The target is a bacterial protein containing a DUF559 domain, and the sequence used here may be just one domain of it. The binder is an 81-residue minibinder.

Target sequence: MRKIIPYNQDLVAYAKELRNNMTLGEIAIWREIKGKKLGVRFTRQIPIDRYIVDFYCKDLYLAIEVDGSIHFKEGHQEKDMKRQNQLKSLGVTVIRFSDLDVKNNLDWVLKEIKIEIEKLKPTPSPSQEGKSSEL

Starting binder sequence: PLDVLRAQGFDEEALKDIVDGLAIILGNPALTADDIKDMTASRDSKGRMVFNFVHKASGRWFRATYSALLDDFDVDEIPPQ

Predicted structure:
């Protein structure tokens, strides 16, 4: 059974606003990952704990974030580190891309996402685990 | 709800997409397709595919509007139908 990470209910209205007002960079990534195009299911603008992540694969606990979404990146490195450390402590892997990389280097962004997906997928180990896999 | 979606050319993944949108609105990440009922299909004034449905436990009404740009749904609460 997949663990459900709770979130602050006060985020619900904000998450809906973000889902209705995606940036061009977010749209560009979404169109390439929606529908299991990369082999796993993502959702968009998902509340996790006290944060809203841009894209989330619950099966892998993988979050993808694009700079310029809900993050306050200007002059607030400590807040970014706290966000990433808190999500990591909940078992969430976070990968981040700049809006410019998404606009100018989307193929590279997708390659990096695919690498992270493969890294997080369970691998069979016939000598150690038999048929055991992530459930 | 799956039969209604399939009649309009959608599949099980679209049903999951609608449930994901509703889960955010309700603050319920454990929501599943079994939690909704009474889905009907229509088109809005812009010709967009729309599915109206009810959240079983609350009796509240919702509308999922298809976005071809995103290949996804935007879910909004609506008055009782």
């Amino acid at each position: 059974m997949r663990k459900i990470i709770p979130y602050n209910q006060d985020l619900v209205a904000y998450a809906k606003e973000l889902r209705n007002n995606m940036t061009l960079g977010e749209i560009a990534i979404w169109r390439e990952i929606k529908g299991k195009k990369l082999g796993v299911r993502f959702t968009r603008q998902i509340p996790i704990d006290r944060y809203i992540v841009d894209f989330y694969c619950k099966d892998l606990y993988l979050a993808i974030e694009v700079d310029g979404s809900i993050h306050f990146k200007e002059g607030h490195q400590e807040k970014d580190m706290k966000r990433q450390n808190q999500l990591k402590s909940l078992g969430v892997t976070v990968i981040r891309f700049s809006d410019l990389d998404v606009k100018n280097n989307l193929d590279w962004v997708l390659k990096e996402i695919k690498i992270e997906i493969e890294k997080l997928k369970p691998t069979p180990s016939p000598s150690q685990e038999g048929k055991s896999s992530e459930l | 709800p799956l039969d209604v979606l399939r009649a309009q050319g959608f599949d099980e993944e679209a049903l999951k997409d609608i449930v994901d949108g509703l889960a955010i609105i309700l603050g319920n990440p454990a929501l599943t397709a079994d939690d909704i009922k009474d889905m009907t299909a229509s088109r809005d004034s812009k010709g967009r595919m729309v599915f109206n449905f009810v959240h079983k436990a609350s009796g509240r009404w919702f509308r999922a509007t298809y976005s071809a740009l995103l290949d996804d749904f935007d879910v909004d609460e609506i008055p009782p139908q």

The site spreads across helices, loops and a little strand. It takes in the target's N-terminal stretch (Ile4, Tyr7, Gln9), a nonpolar patch (Met22, Ile27, Trp30) and several basic residues, including Lys16, Arg19, Lys34, Arg41 and Arg44. The binder meets it with its second helix, the loop after that helix, its fourth strand and the loop leading into that strand.

All structures and binding changes described here are a computational model's predictions, and none has been observed. Each step makes one replacement in the template, meaning the best design so far, which is initially the starting binder.

## Step 1: Glu13Pro

Glu13, in the binder's second helix, forms a salt bridge with the target's Arg41. What is the expected effect of Glu13Pro on binding?

Result: It is expected to diminish binding, so the template stays. Proline only grazes Arg41. Losing the charge pair is a likely cost, and proline, which has no backbone NH, may also disturb the helix.

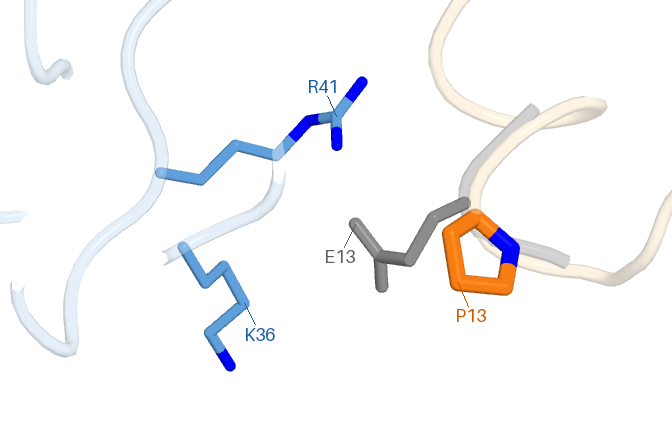
Glu13Pro is shown beside the target's Lys36 and Arg41, with the old side chain in gray, the new one in orange and target residues in blue. Dashes in these pictures mark polar contacts in a single prediction; some don't hold up in repeat predictions, and the text doesn't count them.

## Step 2: Ala23Ile

Further along that helix, the binder's Ala23 lightly brushes the target's Tyr7. Is Ala23Ile one to keep or to toss?

Result: Either would do, since predicted binding is about the same, and the template retains alanine. Ile23 makes a backbone hydrogen bond with Tyr7. The larger side chain seems to be accommodated, but the new contact brings no clear benefit.

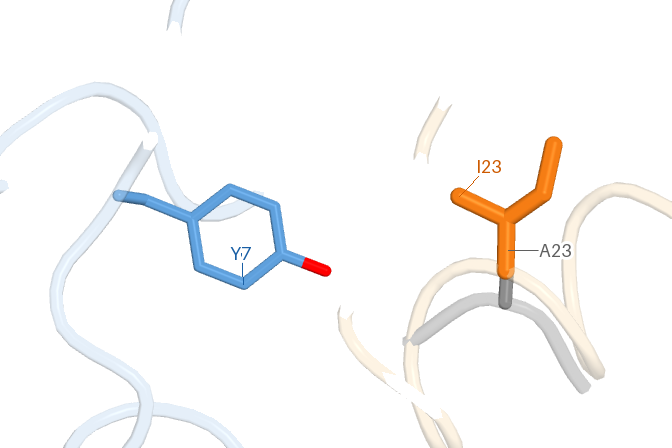
Ala23Ile is shown with the target's Tyr7.

## Step 3: Ala30Ser

The binder's Ala30 lies in the loop after the second helix, in faint contact with the target's Ile4. Does Ala30Ser leave binding intact?

Result: Yes, predicted binding is essentially untouched, and the template is unchanged. Serine has no lasting contact with the target, which suggests that the faint contact with Ile4 contributes little.

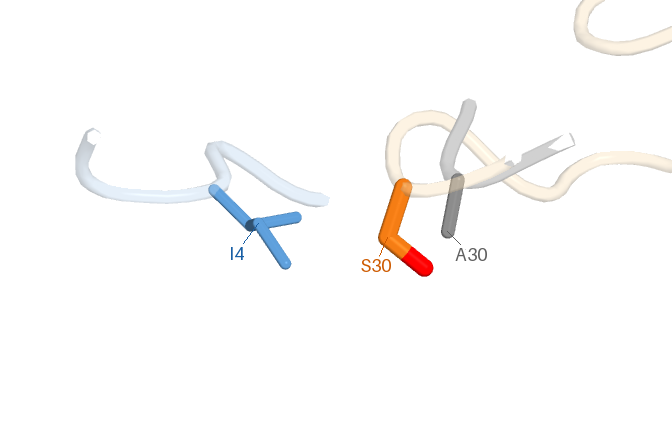
Ala30Ser is shown with the target's Ile4.

## Step 4: Gly27Ala

In the same loop, the binder's Gly27 forms a backbone hydrogen bond with the target's Gln9. Where does the Gly27Ala variant land relative to the template?

Result: Above it in predicted binding, so it becomes the new template. In place of the hydrogen bond, Ala27 rests against the target's Tyr7 and Gln9. The added methyl group probably fills a small space, and alanine may also steady the loop because it allows fewer backbone conformations than glycine.

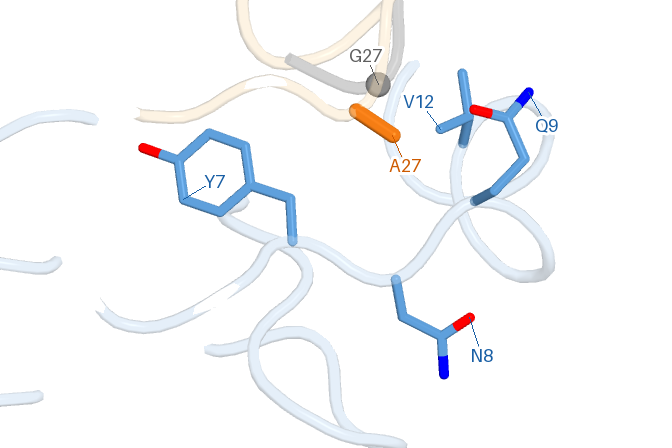
Gly27Ala is shown with the target's Tyr7, Asn8, Gln9 and Val12.

## Step 5: Pro29Val

The binder's Pro29, also in this loop, nestles against the target's Ile4, Pro6 and Tyr7. Is the Pro29Val variant likely to gain or lose affinity?

Result: It is predicted to lose a great deal and is discarded. The model cannot place this variant on the target reliably, so there are no new contacts to interpret. Valine is nonpolar and similar in size, but it lacks the ring that restrains proline's backbone and that may shape this loop for the target.

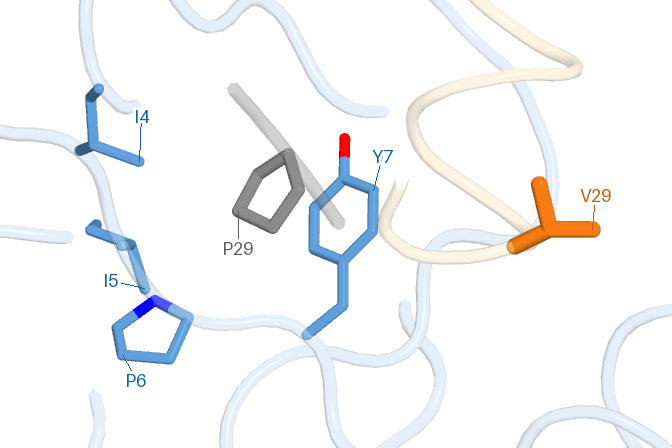
Pro29Val is laid onto the earlier design's pose, beside the target's Ile4, Ile5, Pro6 and Tyr7.

## Step 6: Ile24Tyr

Back in the second helix, the binder's Ile24 sits against the target's Arg19, Ile46 and Pro47. How is Ile24Tyr expected to affect binding?

Result: It is expected to diminish binding sharply, and the template stands. Tyr24 lies against the target's Ile4, Tyr7 and Ile46 and makes a backbone hydrogen bond with Tyr7. The binder's Asp74 gains a salt bridge with the target's Arg19, but its Ala27 loses contact with the target's Gln9, and its Pro29 with Tyr7. The large ring appears to crowd the neighboring loop out of its seat.

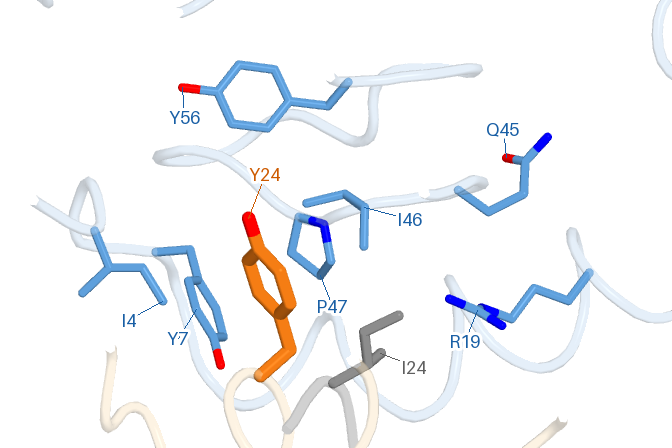
Ile24Tyr is shown among target residues including Ile4, Tyr7, Arg19, Ile46 and Pro47.

## Step 7: Leu70Glu

The binder's Leu70, in the loop before the fourth strand, leans on the target's Met22, Ile27 and Trp30 and forms a backbone hydrogen bond with Trp30. For binding, should Leu70Glu be kept or tossed?

Result: Toss it, because predicted binding is far worse. Glu70 gives up those contacts for a salt bridge with the target's Arg44. The binder's Asp74 loses its own bridge to Arg44 and pairs with the target's Lys16 instead. The likely explanation is that a charged group suits the nonpolar patch poorly, while its new bridge merely displaces an existing one.

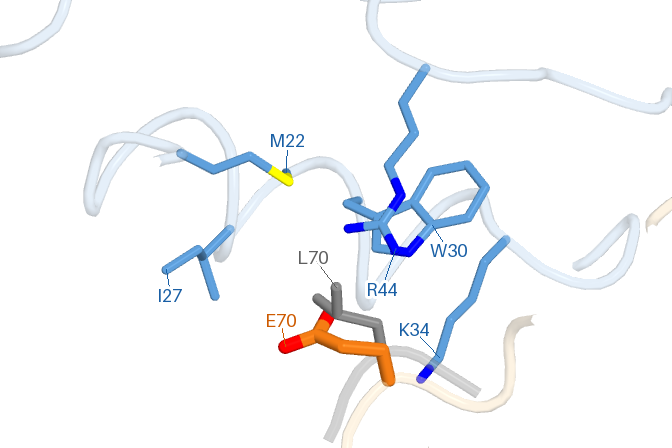
Leu70Glu is shown with the target's Met22, Ile27, Trp30, Lys34 and Arg44.

## Step 8: Phe73Asp

Phe73, in the binder's fourth strand, has only glancing contact with the target's Arg19 and Arg44. Does binding survive Phe73Asp?

Result: No, it is predicted to be severely impaired, and phenylalanine stays. The model finds no dependable bound arrangement, even though an acid might seem a natural partner for arginines. Such light contacts do not explain the loss. The aromatic ring may support the binder's own fold, and aspartate is generally a poor strand former.

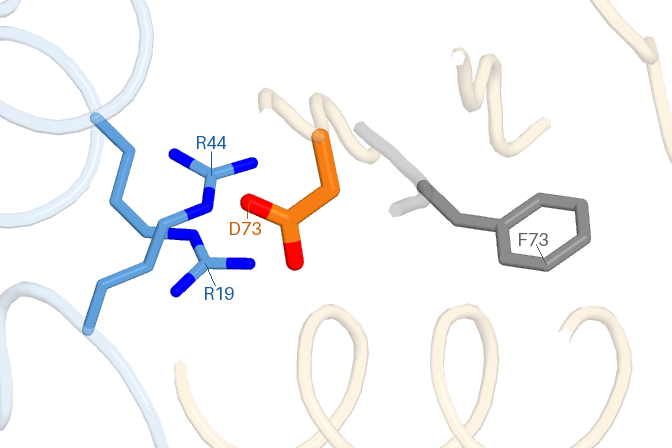
Phe73Asp is laid onto the earlier design's pose, beside the target's Arg19 and Arg44.

## Step 9: Ala27Leu

The template's Ala27 rests against the target's Tyr7 and Gln9. Does the Ala27Leu variant land above, below or level with the template?

Result: Below it in predicted binding, so alanine remains. Leucine keeps both partners and reaches the target's Val12, while the binder's Ile24 gains contact with Tyr7. These additions do not account for the decline. With alanine ahead of both glycine and leucine, the space seems best suited to a single methyl group.

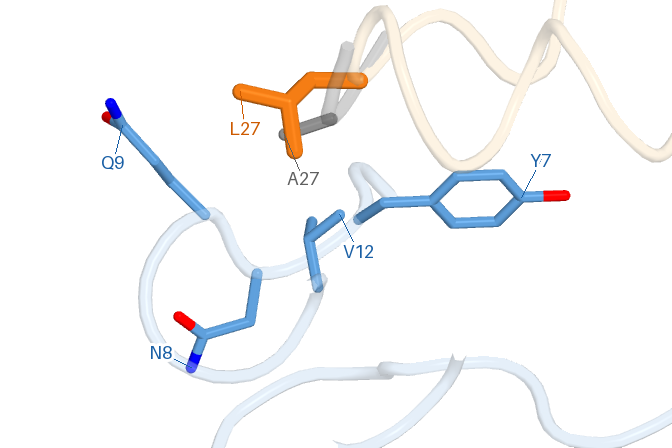
Ala27Leu is shown with the target's Tyr7, Asn8, Gln9 and Val12.

## Step 10: Ala30Val

The binder's Ala30 still just skims the target's Ile4. Would Ala30Val be likely to gain or lose affinity?

Result: It is predicted to lose affinity and is not carried forward. Valine makes fuller contact with Ile4, so the contacts alone do not explain the loss. Since serine is tolerated here, the loop may prefer a small residue to one that branches close to the backbone.

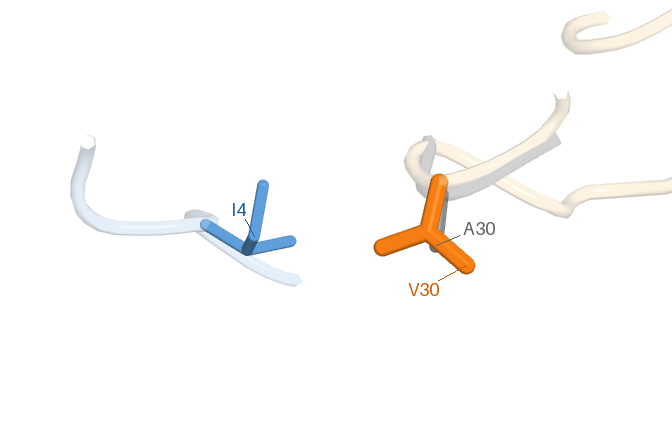
Ala30Val is shown with the target's Ile4.

## Step 11: Glu77Asn

Glu77, in the binder's fourth strand, makes no persistent contact with the target. What should we expect Glu77Asn to do to binding?

Result: It is expected to weaken binding, leaving the template as it is. Asn77 has no lasting target contact either. Elsewhere, the binder's Glu13 comes against the target's Lys36, and the binder's Lys16 gains a backbone hydrogen bond with the target's Arg41. Neither accounts for the outcome, though removing a negative charge could reduce longer-range attraction to this basic site.

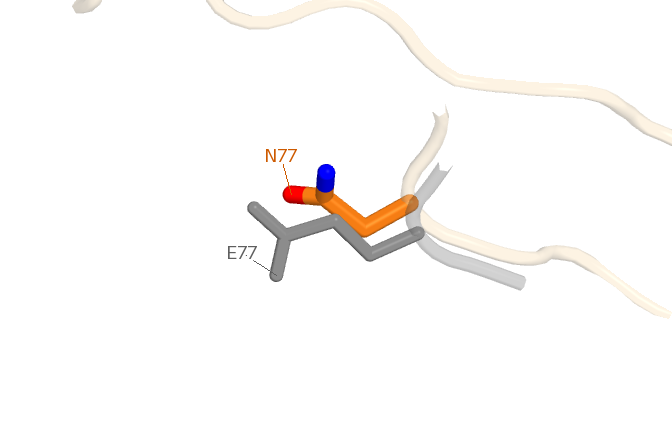
Glu77Asn is shown with no target residue close enough to be drawn.

## Step 12: Asp72Glu

In the same strand, the binder's Asp72 forms salt bridges with the target's Arg19 and Arg44 and lies against its Trp30. Keep or toss Asp72Glu?

Result: Toss it, as predicted binding falls steeply. No trustworthy placement on the target emerges. The charge is unchanged, so the probable problem is geometry: an extra methylene group may carry the carboxylate past the spot where it fits among the arginines and the tryptophan.

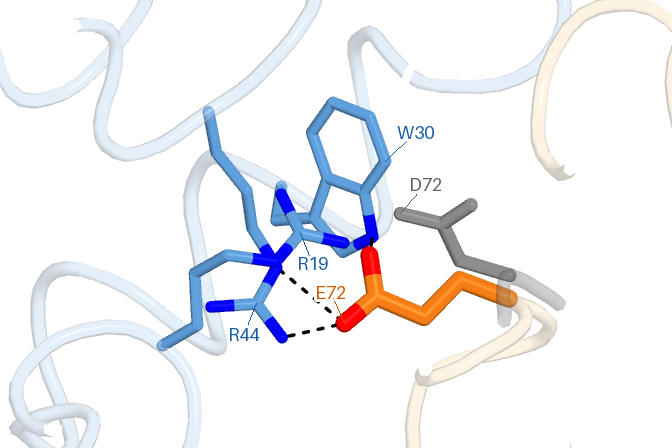
Asp72Glu is laid out beside the target's Arg19, Trp30 and Arg44.

## Step 13: Leu69Ile

The binder's Leu69, in the loop before that strand, makes a backbone hydrogen bond with the target's Arg31. Does Leu69Ile leave binding intact?

Result: No, it impairs predicted binding, and the template keeps leucine. The bond to Arg31 persists, and the binder's Lys16 gains a backbone hydrogen bond with the target's Arg41, so the contacts offer no explanation. Isoleucine's branch near the backbone may strain the loop that presents the binder's Leu70.

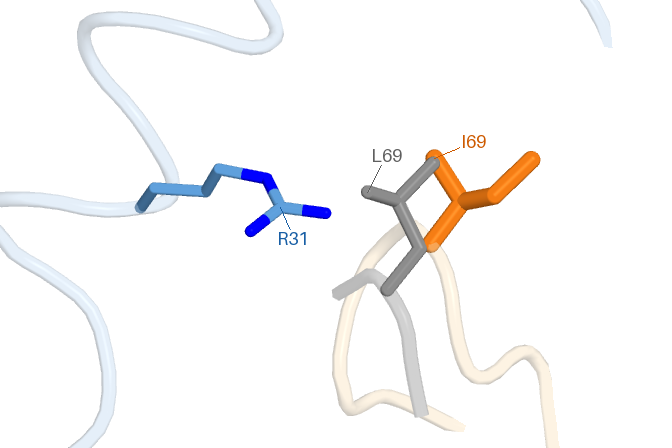
Leu69Ile is shown with the target's Arg31.

## Step 14: Glu13Asp

The binder's helical Glu13 remains paired with the target's Arg41 in a salt bridge. Where does the Glu13Asp variant fall relative to the template?

Result: Far below it in predicted binding, so glutamate stays. Aspartate hardly reaches Arg41, and the bridge is gone, as it is with proline. This position appears to need both a negative charge and the length to deliver it. Aspartate's weaker preference for helices may add to the cost.

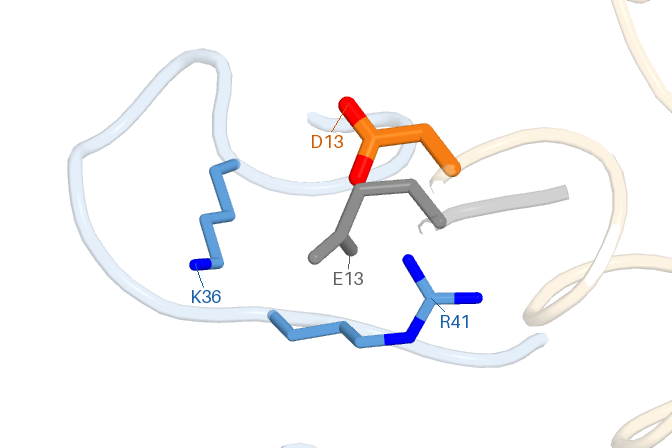
Glu13Asp is shown with the target's Lys36 and Arg41.

## Step 15: Pro29Ile

The binder's loop residue Pro29 fits against the target's Ile4, Pro6 and Tyr7. Is affinity likely to rise, fall or hold with Pro29Ile?

Result: It is predicted to fall heavily, and the variant is set aside. As with valine, the model cannot settle on a bound position. Both nonpolar substitutes fare badly, which suggests that proline's shape and backbone restraint matter more here than hydrophobicity alone.

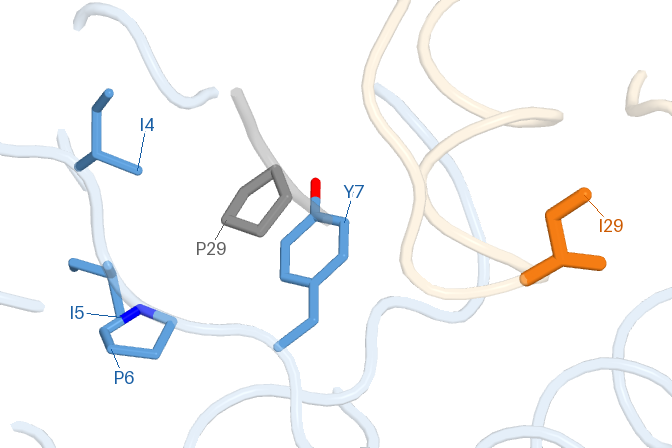
Pro29Ile is laid onto the earlier design's pose, beside the target's Ile4, Ile5, Pro6 and Tyr7.

## Step 16: Ile24Ala

In the template's second helix, Ile24 lies against the target's Arg19, Ile46 and Pro47. What effect on binding is expected from Ile24Ala?

Result: It is expected to enhance binding, and this variant becomes the template. Ala24 makes only light contact with the target's Tyr7, Val12, Arg19 and Ile46, so closer packing at this residue does not explain the gain. Tyrosine fares far worse than isoleucine while alanine fares better, suggesting that less bulk lets the helix settle more comfortably. Alanine also favors helical structure.

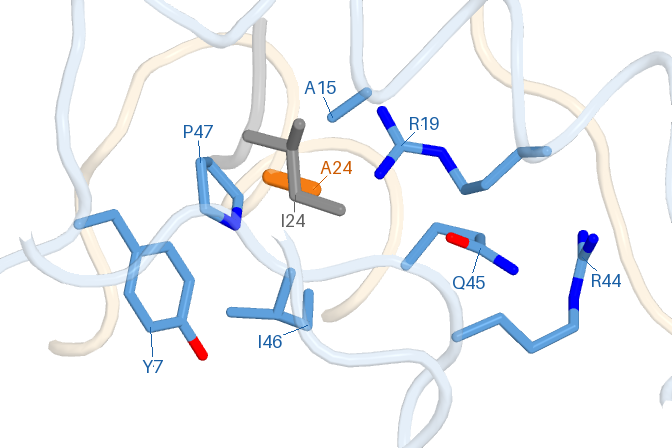
Ile24Ala is shown among target residues including Tyr7, Arg19, Ile46 and Pro47.

## Step 17: Leu70Ile

The binder's loop residue Leu70 covers the target's Met22, Ile27 and Trp30, with a backbone hydrogen bond to Trp30. Is Leu70Ile worth keeping?

Result: No, predicted binding worsens, so leucine stays. Ile70 preserves the hydrogen bond and the contacts with Ile27 and Trp30 but loses Met22. The penalty is milder than with glutamate, consistent with a patch that prefers a nonpolar side chain and is best covered by leucine's shape.

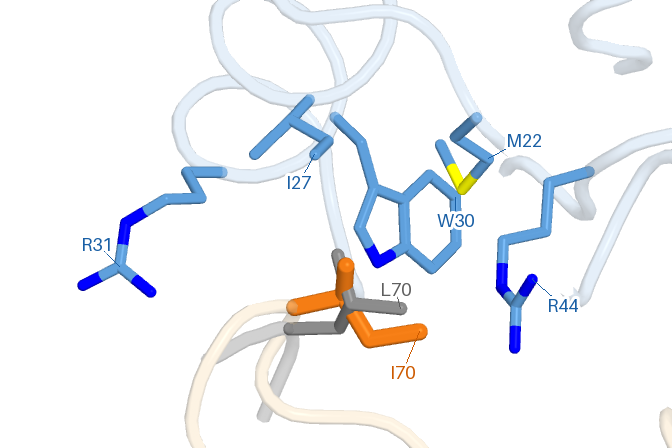
Leu70Ile is shown with the target's Met22, Ile27, Trp30, Arg31 and Arg44.

## The best design

The best design carries Gly27Ala and Ile24Ala. It is predicted to bind far better than the starting binder, and its interface is modelled with confidence.

Final binder sequence: PLDVLRAQGFDEEALKDIVDGLAAILANPALTADDIKDMTASRDSKGRMVFNFVHKASGRWFRATYSALLDDFDVDEIPPQ

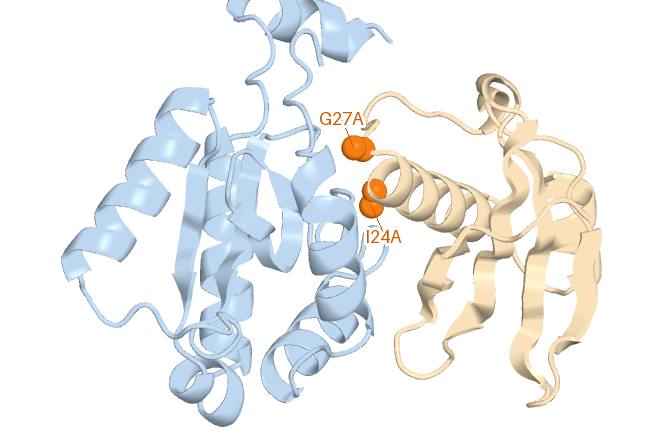
The whole final complex is shown with the target in pale blue, the binder in pale orange and the side chains that differ from the start as orange spheres.

## What this target wants from a binder

The predictions favor acids placed precisely against the target's basic residues. The binder's Glu13, Asp17 and Asp20 gather around the target's Arg41, with Asp17 also reaching Lys34. The binder's Asp72 and Asp74 pair with the target's Arg44, and its Asp76 with the target's Lys16. Among these, only positions 13 and 72 are varied, and length matters at both: glutamate is preferred at 13 and aspartate at 72.

They also favor well-fitted nonpolar contacts, with the binder's Leu70 on the target's Met22, Ile27 and Trp30, and its Pro29 against the target's Ile4 and Tyr7. Alanine does best of the residues tried at binder positions 24 and 27, and position 30 accepts alanine or serine. The binder's Leu69, Phe73 and Glu77 are worth retaining despite their limited direct contact.

The predictions argue against bulk at binder positions 24 and 27, against branching near the backbone at 29, 30, 69 and 70, and against putting an acid at 70 or 73 simply because arginines are nearby. In these models, the fit of a side chain counts for more than the number of target residues it touches.